Nanobody mutations against a Streptomyces luciferase domain-containing protein

The starting design was a 119-residue nanobody that could not be placed reliably on its target, a luciferase domain-containing protein from Streptomyces. All structures and binding effects here came from computation, not measurement.

Target sequence: MTFPALPPREGERPRTGPEVPHLQLSQTSPAEVREGLLRWMDAALPGTDWGGSKVSAPGFAHVHADGSLHLALDPADRAAFLSSGWGEKHPLDDHGFNVVMLYAPRDRTELDVAKQVIAASYTYATGRAPMSDAAAA

Starting nanobody: EVQLVESGGGLVQPGGSLRLSCAASGRTSSIFEMGWFRQAPGQEREFVALIQLLNGKTDYSDSAKGRFTISRDNAKNTVYLQMNSLKPEDTGVYFCAALGMRGGARLYWGQGTQVTVSS

Folding the sequences together gives this model.
């Protein structure tokens, strides 16, 4: 596994839509938290496209307006992630594709958990480690 | 938009081999993963093999392991399925599929190519 055991997620499972587009409907990210996530992804995960603005860069994940994400994980990380309560299968997973939803972080503590999952997805997709915040400064 | 075109299907005797091809066109940089599914009449599509285009990592169904090999040619935006030691149970329509991850998870399918394994 490329990330440590995740802490349990506090509270009830958020409401999500049952179909594509697979969206989170409750417990969404505050704007400041989502903005922090986007800034971190931009600095730490160069050479990838997660918002659609870097057309020539490969995509490994997508960030929704609600703060949730779709991403891929290797099989061991995926199994740990799905049992952790931090996300759920995407409807396309039932067809064998490796895509899950990571629930929107609600605060800074949850943002730190999200970063670990996203970093694992990035490494799985690209073979590269995220850049540190100090290197991005 | 991504378009996928399969080729290479046909009739073959048990124990024979076939090589399927899937050429991708359109917004191919959006594709994270490509592969093959198959469907026998009256059954659901089943996973056969997948390959991630950036890193070459592969995954196979239990029925495909040891007999089928998925590969890629990035210069041609094409993936291949080499099928060896074919059995009647492998008969079906083989669909190329691609998972795009840009702008949300999105699945693209080809039209399918028939593979028939019969003595």
């Amino acid at each position: 596994m490329t990330f440590p055991a995740l802490p349990p997620r506090e509270g009830e499972r958020p409401r999500t839509g049952p179909e594509v587009p697979h969206l989170q409907l409750s417990q969404t990210s505050p704007a400041e938290v989502r903005e922090g996530l986007l800034r971190w992804m931009d600095a730490a995960l160069p050479g990838t496209d997660w918002g659609g603005s870097k057309v020539s860069a490969p995509g490994f994940a997508h960030v929704h307006a609600d703060g949730s994400l779709h991403l891929a994980l290797d099989p061991a990380d995926r199994a740990a992630f799905l049992s952790s309560g931090w996300g759920e299968k995407h409807p396309l997973d039932d067809h064998g594709f490796n895509v899950v939803m990571l629930y929107a972080p609600r605060d800074r503590t949850e943002l730190d958990v999200a970063k670990q999952v996203i970093a694992a997805s990035y490494t799985y997709a690209t073979g590269r480690a995220p850049m540190s915040d100090a290197a991005a400064a | 938009e991504v378009q996928l075109v399969e080729s290479g299907g046909g009739l073959v005797q048990p124990g024979g081999s076939l090589r399927l091809s899937c050429a991708a066109s359109g917004r191919t940089s959006s594709i994270f993963e490509m592969g093959w599914f198959r469907q026998a009449p009256g059954q659901e599509r089943e996973f056969v093999a997948l390959i991630q285009l950036l890193n070459g990592k592969t995954d196979y169904s239990d029925s495909a392991k040891g007999r089928f090999t998925i590969s890629r040619d990035n210069a041609k935006n094409t993936v291949y399925l080499q099928m060896n030691s074919l059995k009647p149970e492998d008969t079906g329509v083989y669909f190329c599929a691609a998972l795009g991850m840009r702008g949300g998870a999105r699945l693209y399918w080809g039209q399918g190519t028939q593979v028939t394994v019969s003595s």

Numbering runs sequentially along each chain, not by an antibody scheme. Mutated positions belong to the nanobody, and target residues are marked as such. Each design was made from, and compared with, the best so far, called the baseline.

The first design changed S to F at position 29 in CDR1, where the serine had no established contacts. The variant was predicted to bind about as strongly. It still had no dependable placement, and the baseline stayed.

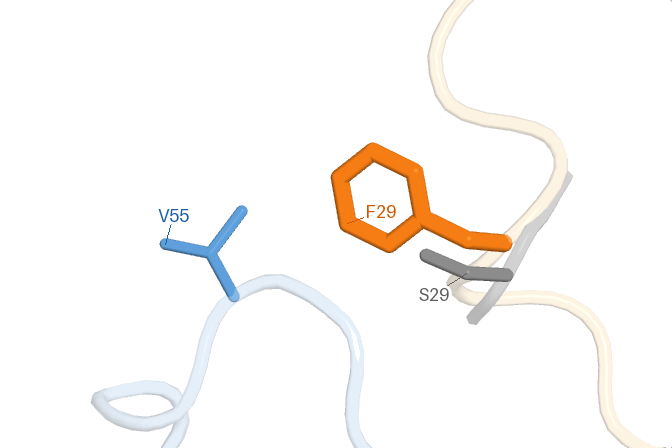
S to F at position 29 with target V55, showing the old side chain in gray, the new in orange and target residues in blue. These views use one predicted model apiece and draw its polar contacts as dashes; only those that persist from model to model count as bonds in the text.

The next changed E to Q at position 33, also in CDR1 and without known contacts. The predicted call was that binding was sharply up, and this became the baseline. The nanobody now had a defined pose, with Q33 lying against target N98 and hydrogen bonding to its backbone. A neutral amide can donate hydrogen bonds and is cheaper to bury than a carboxylate, which may explain the gain.

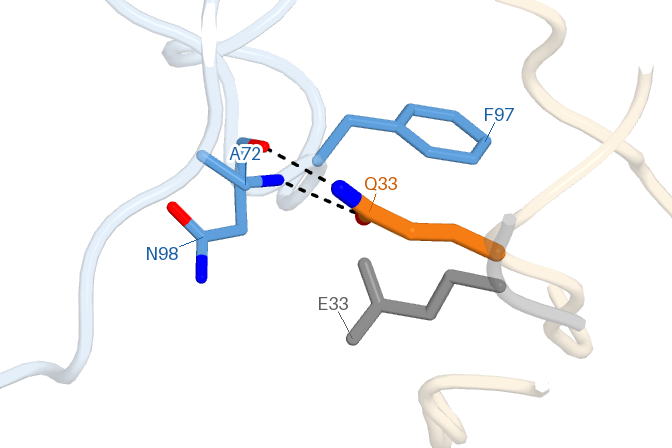
E to Q at position 33, with target A72, F97 and N98.

Then came N to F at position 55 in CDR2, where the asparagine hydrogen bonded to the backbone of target Y124. The mutation greatly weakened the predicted interaction. The ring rested on target A125 and T126, but the pose shifted, and CDR3 lost a salt bridge from R102 to target D49 and a hydrogen bond to target H62. The bond to the helix carrying target Y124 may have anchored the pose.

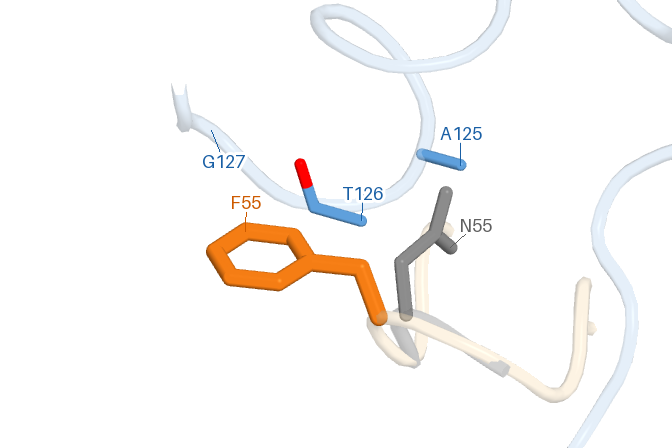
N to F at position 55, with target A125, T126 and G127 and the old binder overlaid on the new pose.

One design combined Q to H at position 33, M to W at 101 and G to Y at 104. Q33 had bonded to target N98. In CDR3, M101 had touched target A61, H62, H70 and V99, and the G104 backbone had bonded to target H62. In models of the complex, the variant was predicted to bind far less favorably than the baseline. No reliable pose remained. Crowding by the large rings was plausible, but no single mutation could be blamed.

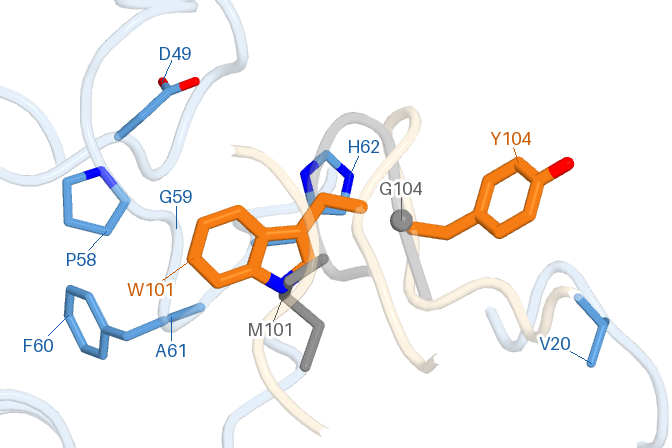
M to W at position 101 and G to Y at 104, overlaid on the baseline pose, with target D49, F60, A61 and H62.

Another made S to F at position 29, F to N at 32, M to F at 101 and A to V at 105. S29 had bonded to the backbone of target V55, F32 had touched target A72, M101 had sat against target A61, H62, H70 and V99, and A105 had met target H90. Predicted binding strength grew, and all four were carried forward. F101 spread over target F60, A61, L71, A72 and V99, with its backbone bonded to target H62. V105 added target H70, F29 leaned on target V55, and N32 made only glancing contact. Better filling of this largely nonpolar patch was a likely reason, though the credit was shared.

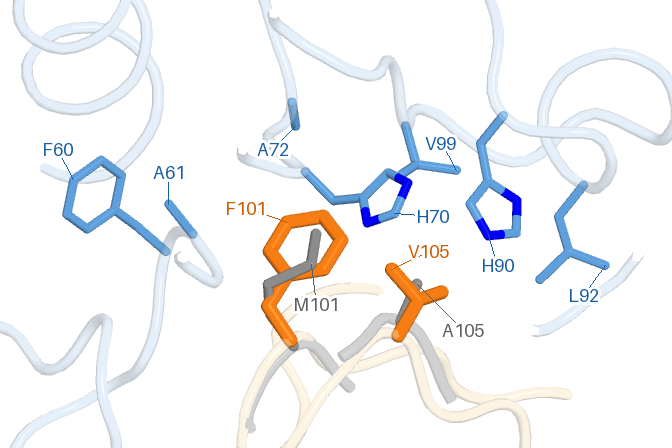
M to F at position 101 and A to V at 105, with target F60, A61, H70, A72, H90 and V99.

Next were K to A at position 57, F to L at 101, G to D at 104 and V to A at 105. K57 had touched target Y124, F101 had filled its patch, G104 had bonded to target H62, and V105 had met target H70 and H90. This variant was predicted to bind less strongly. A57 kept its contact, and D104 reached target P21 and bonded to target H64, but L101 lost target A72 and A105 lost target H70. The smaller side chains may have left gaps.

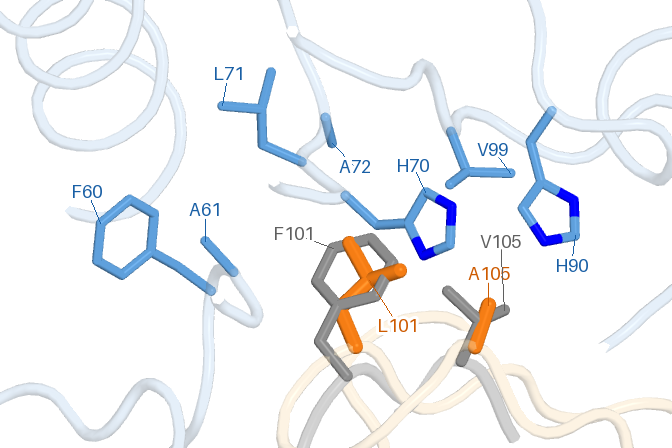
F to L at position 101 and V to A at 105, with target F60, H70, L71, A72 and H90.

The following design made L to W at position 53, L to G at 54, N to T at 55 and L to V at 107. L53 had no consistent partner, L54 had touched target P58 and A125, N55 had bonded to target Y124, and L107 had met target L92 and F97. By prediction, binding was up, and this set joined the baseline. T55 kept the backbone bond while also contacting target A125 and T126. G54 only grazed the target, W53 found no steady partner, and V107 kept the leucine's contacts. Smaller residues at 54 and 55 may have let CDR2 settle against the helix.

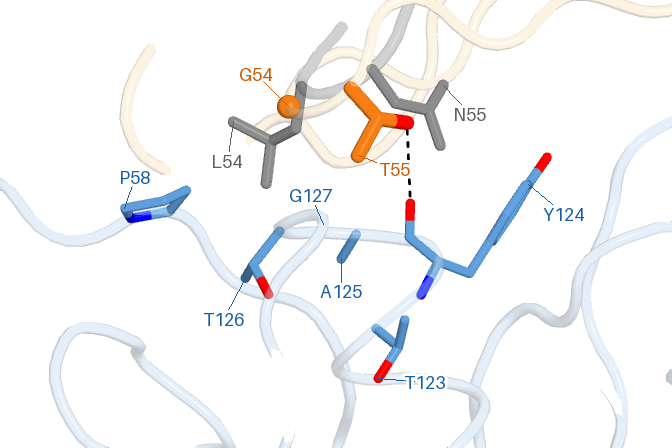
N to T at position 55 and L to G at 54, with target P58, Y124, A125 and T126.

Then came N to G at position 32, F to N at 101, V to I at 105 and V to T at 107. N32 had bonded to the backbone of target G59, F101 had covered its patch, V105 had met target H70 and H90, and V107 had touched target L92 and F97. Together they greatly weakened the modelled interaction. N101 made hydrogen bonds to target F60, H62 and H70 but left target L71, A72 and V99, and G32 lost its bond. I105 and T107 kept the old contacts. Polar bonds apparently did not make up for the ring.

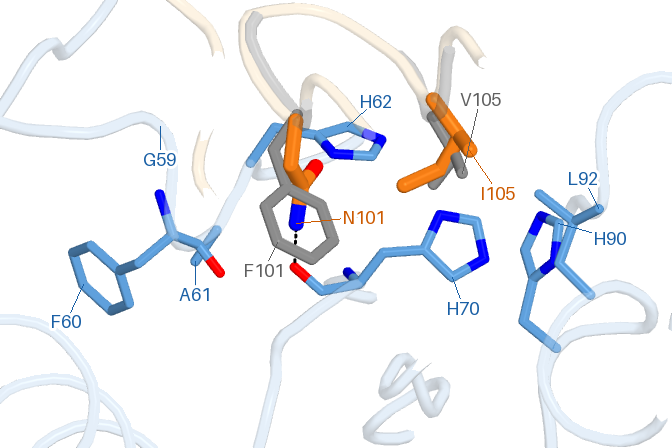
F to N at position 101 and V to I at 105, with target F60, A61, H62, H70 and H90.

Another design made M to V at position 34, L to Q at 50 and K to A at 57. M34 had no steady partner, L50 had brushed target G96 and N98, and K57 had rested on target Y124. The variant was computed to bind more favorably, and it became the baseline. V34 stayed off the target, Q50 brushed target N98 and Y124, and A57 still touched target Y124. These contacts did not explain the gain.

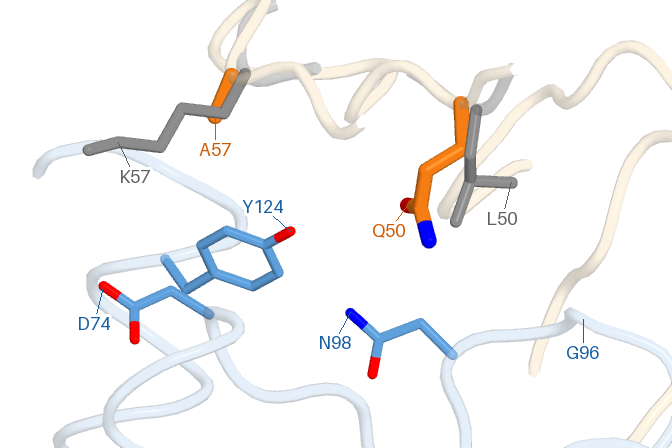
K to A at position 57 and L to Q at 50, with target D74, G96, N98 and Y124.

Next came D to M at position 59, G to L at 104 and V to Y at 105. D59 had touched target P75, G104 had bonded to target H62, and V105 had met target H70 and H90. Computed binding strength shrank. M59 added target N98 and Y105 added target V99, but L104 lost touch with the target. G103 took over the bond to target H62, and R102 lost its salt bridge, suggesting that the added bulk rearranged CDR3.

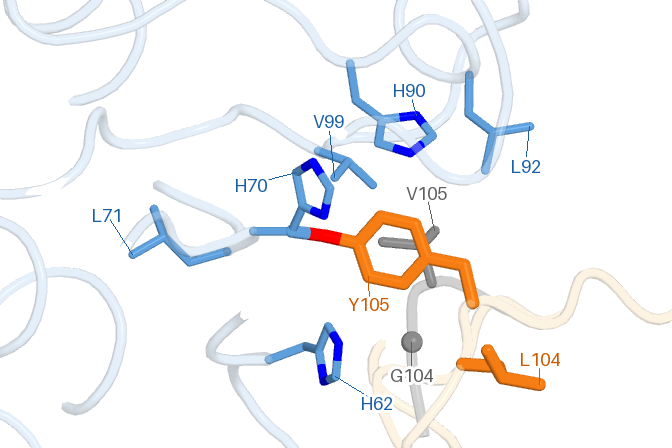
V to Y at position 105 and G to L at 104, with target H62, H70, H90 and V99.

A further design made F to L at position 29, Q to L at 50, G to M at 54 and F to Q at 101. F29 had touched target V55 and S56, Q50 and G54 had only skimmed the surface, and F101 had filled its patch. The variant was expected to bind much less strongly. L50 reached target F97 and M54 reached target P58 and T126, while L29 lost target V55. Q101 bonded to the backbone of target H70 but gave up target L71, A72 and V99, a likely part of the cost.

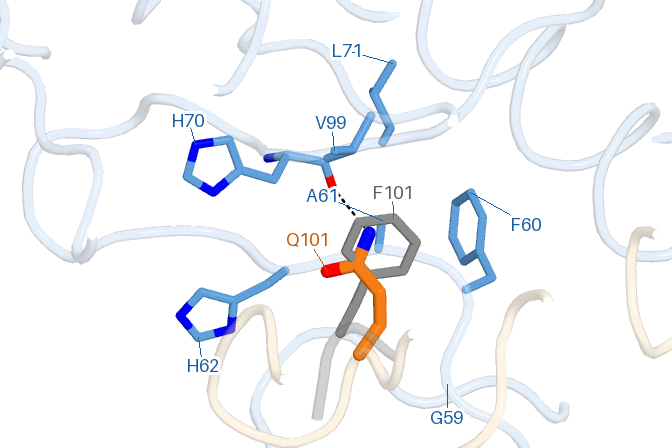
F to Q at position 101, with target F60, A61, H70, L71 and V99.

Then came D to N at position 59, A to N at 97, F to Y at 101 and G to A at 104. D59 had touched target P75 and A97 had touched target F97, while F101, seated in its patch, and G104 had both bonded to target H62. The computed call was that binding was sharply down. Both asparagines kept the old contacts, but Y101 lost target A72, and neither it nor A104 bonded to target H62. G103 did so instead, and the R102 salt bridge disappeared. Even an added hydroxyl or methyl may have disturbed the loop, though neither was tested alone.

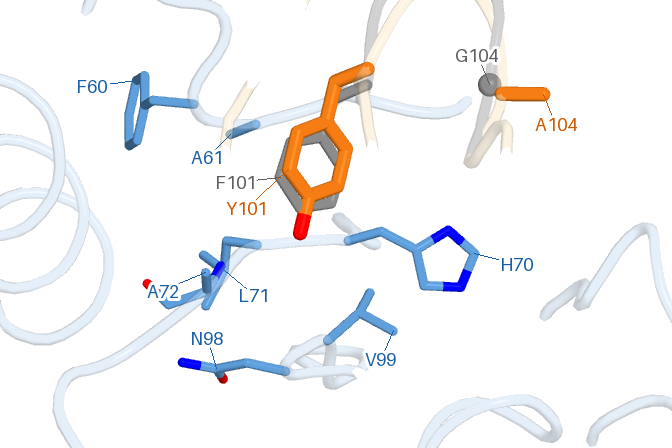
F to Y at position 101 and G to A at 104, with target F60, A61, H70, L71, A72 and V99.

Another combined Q to E at position 52, L to I at 99 and G to W at 104. Q52 had touched target Y124, L99 had met target F97 and V99, and G104 had bonded to target H62. The combination severely weakened the predicted interaction. The nanobody could no longer be placed with confidence. A buried charge or a lack of room for tryptophan could each have contributed.

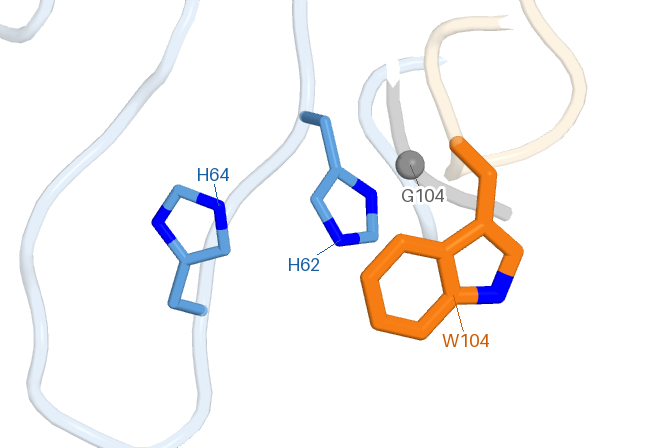
G to W at position 104, overlaid on the baseline pose, with target H62 and H64.

The next design changed only Q to L at position 52, beside target Y124. In the modelled complex it was predicted to bind less favorably than the baseline. L52 still touched the tyrosine, but A57 no longer did. A neutral polar side chain may suit this spot, although no lost hydrogen bond accounted for the result.

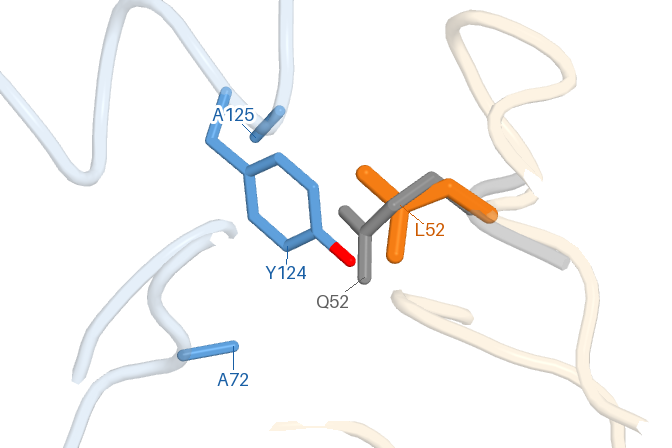
Q to L at position 52, with target A72, Y124 and A125.

Then came Q to L at position 50, G to L at 54, T to R at 55 and F to L at 101. Q50 and G54 had made light contact, T55 had bonded to target Y124, and F101 had filled its patch. Expected binding strength shrank greatly. L50 stayed peripheral, L54 met target W50, and R55 moved to target G127 and the backbone of target T123. L101 lost target H62, H70 and A72. Both the helix anchor and the central packing appeared to suffer.

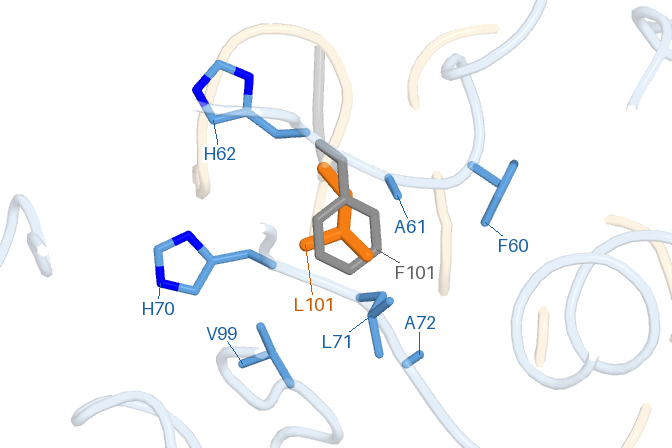
F to L at position 101, with target F60, A61, H62, H70, L71, A72 and V99.

Another changed V to P at position 105, where the valine touched target H70 and H90. The variant was predicted to bind about as strongly, and the baseline kept valine. Proline held both contacts and added target V99, presumably serving as a similarly compact nonpolar group.

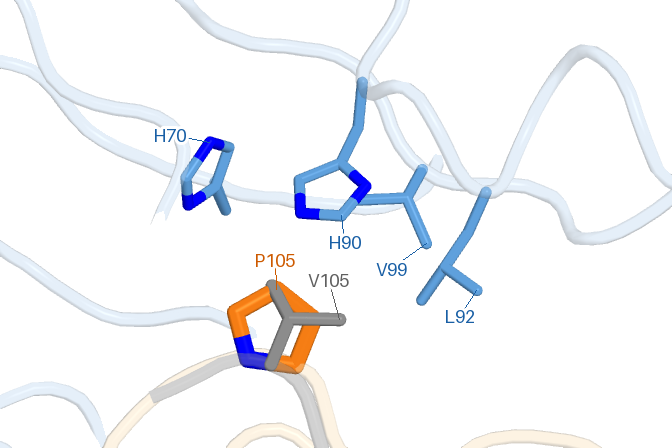
V to P at position 105, with target H70, H90, L92 and V99.

Next was Q to I at position 33, where the glutamine bonded to the backbone of target N98. Here the prediction was that binding was down. I33 still touched target N98 but could not form the bond, and L99 lost target F97. This suggested that glutamine offered a useful hydrogen bond as well as a lack of charge.

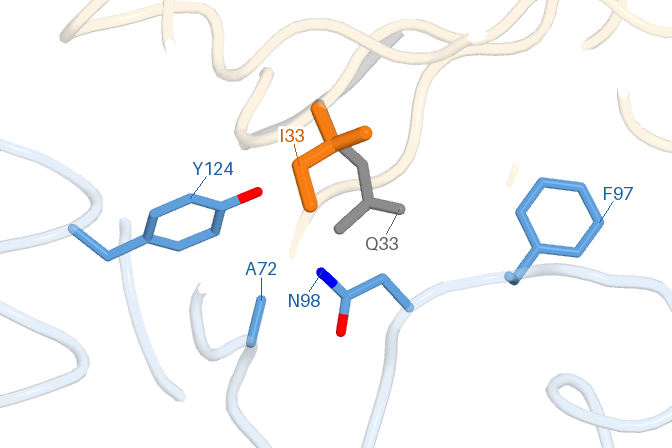
Q to I at position 33, with target A72, F97, N98 and Y124.

A further design made N to F at position 32, F to M at 101 and V to L at 107, all restoring starting residues. N32 had grazed target G59, F60, A72 and A125, F101 had filled its patch, and V107 had touched target F97. The mutations greatly weakened the computed interaction. F32 contacted target F60 and A72 and L107 added target L92, but M101 lost target F60, H62 and A72. A ring at 32 apparently did not substitute for one at 101.

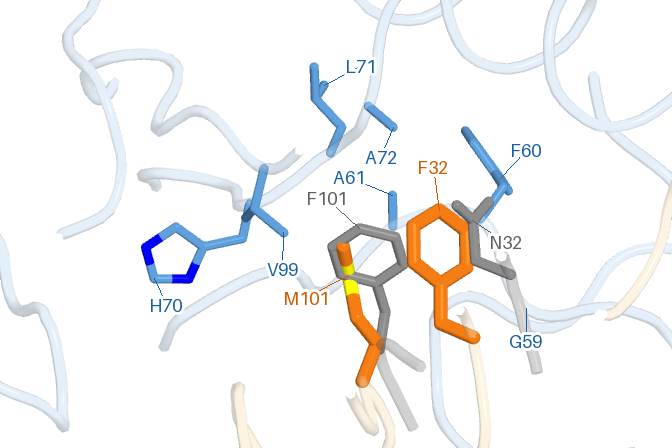
F to M at position 101 and N to F at 32, with target F60, A61, H70, L71, A72 and V99.

The best design overall was the baseline completed by the mutations at positions 34, 50 and 57. It had a confidently modelled interface and was predicted to bind far better than the start.

Final nanobody: EVQLVESGGGLVQPGGSLRLSCAASGRTFSINQVGWFRQAPGQEREFVAQIQWGTGATDYSDSAKGRFTISRDNAKNTVYLQMNSLKPEDTGVYFCAALGFRGGVRVYWGQGTQVTVSS

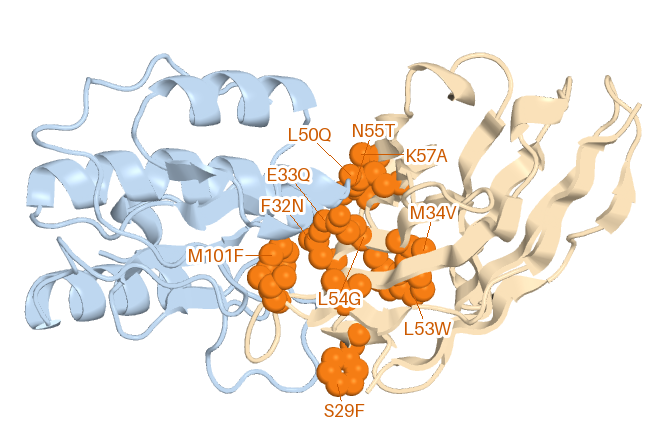
The final complex, with the target in pale blue, the nanobody in pale orange and side chains that differ from the start as orange spheres.

The predictions favored phenylalanine at 101, spanning target F60, A61, H62, H70, L71, A72 and V99, and glycine at 104, bonded through its backbone to target H62. Every design that replaced either fared worse, though always alongside other mutations. Single mutations supported glutamine at 33, bonded to the backbone of target N98, and glutamine over leucine at 52. Position 55 appeared to need a small polar residue bonded to the backbone of target Y124, and 105 accepted valine or proline against target H70 and H90.

Around these, F29 lay on target V55 and S56, R102 paired with target D49, and nanobody F37, A97, L99, V107 and W109 gathered around target F97. The predictions argued against glutamate at 33, a large residue at 55, any side chain at 104, and trading the ring at 101 for polar contacts.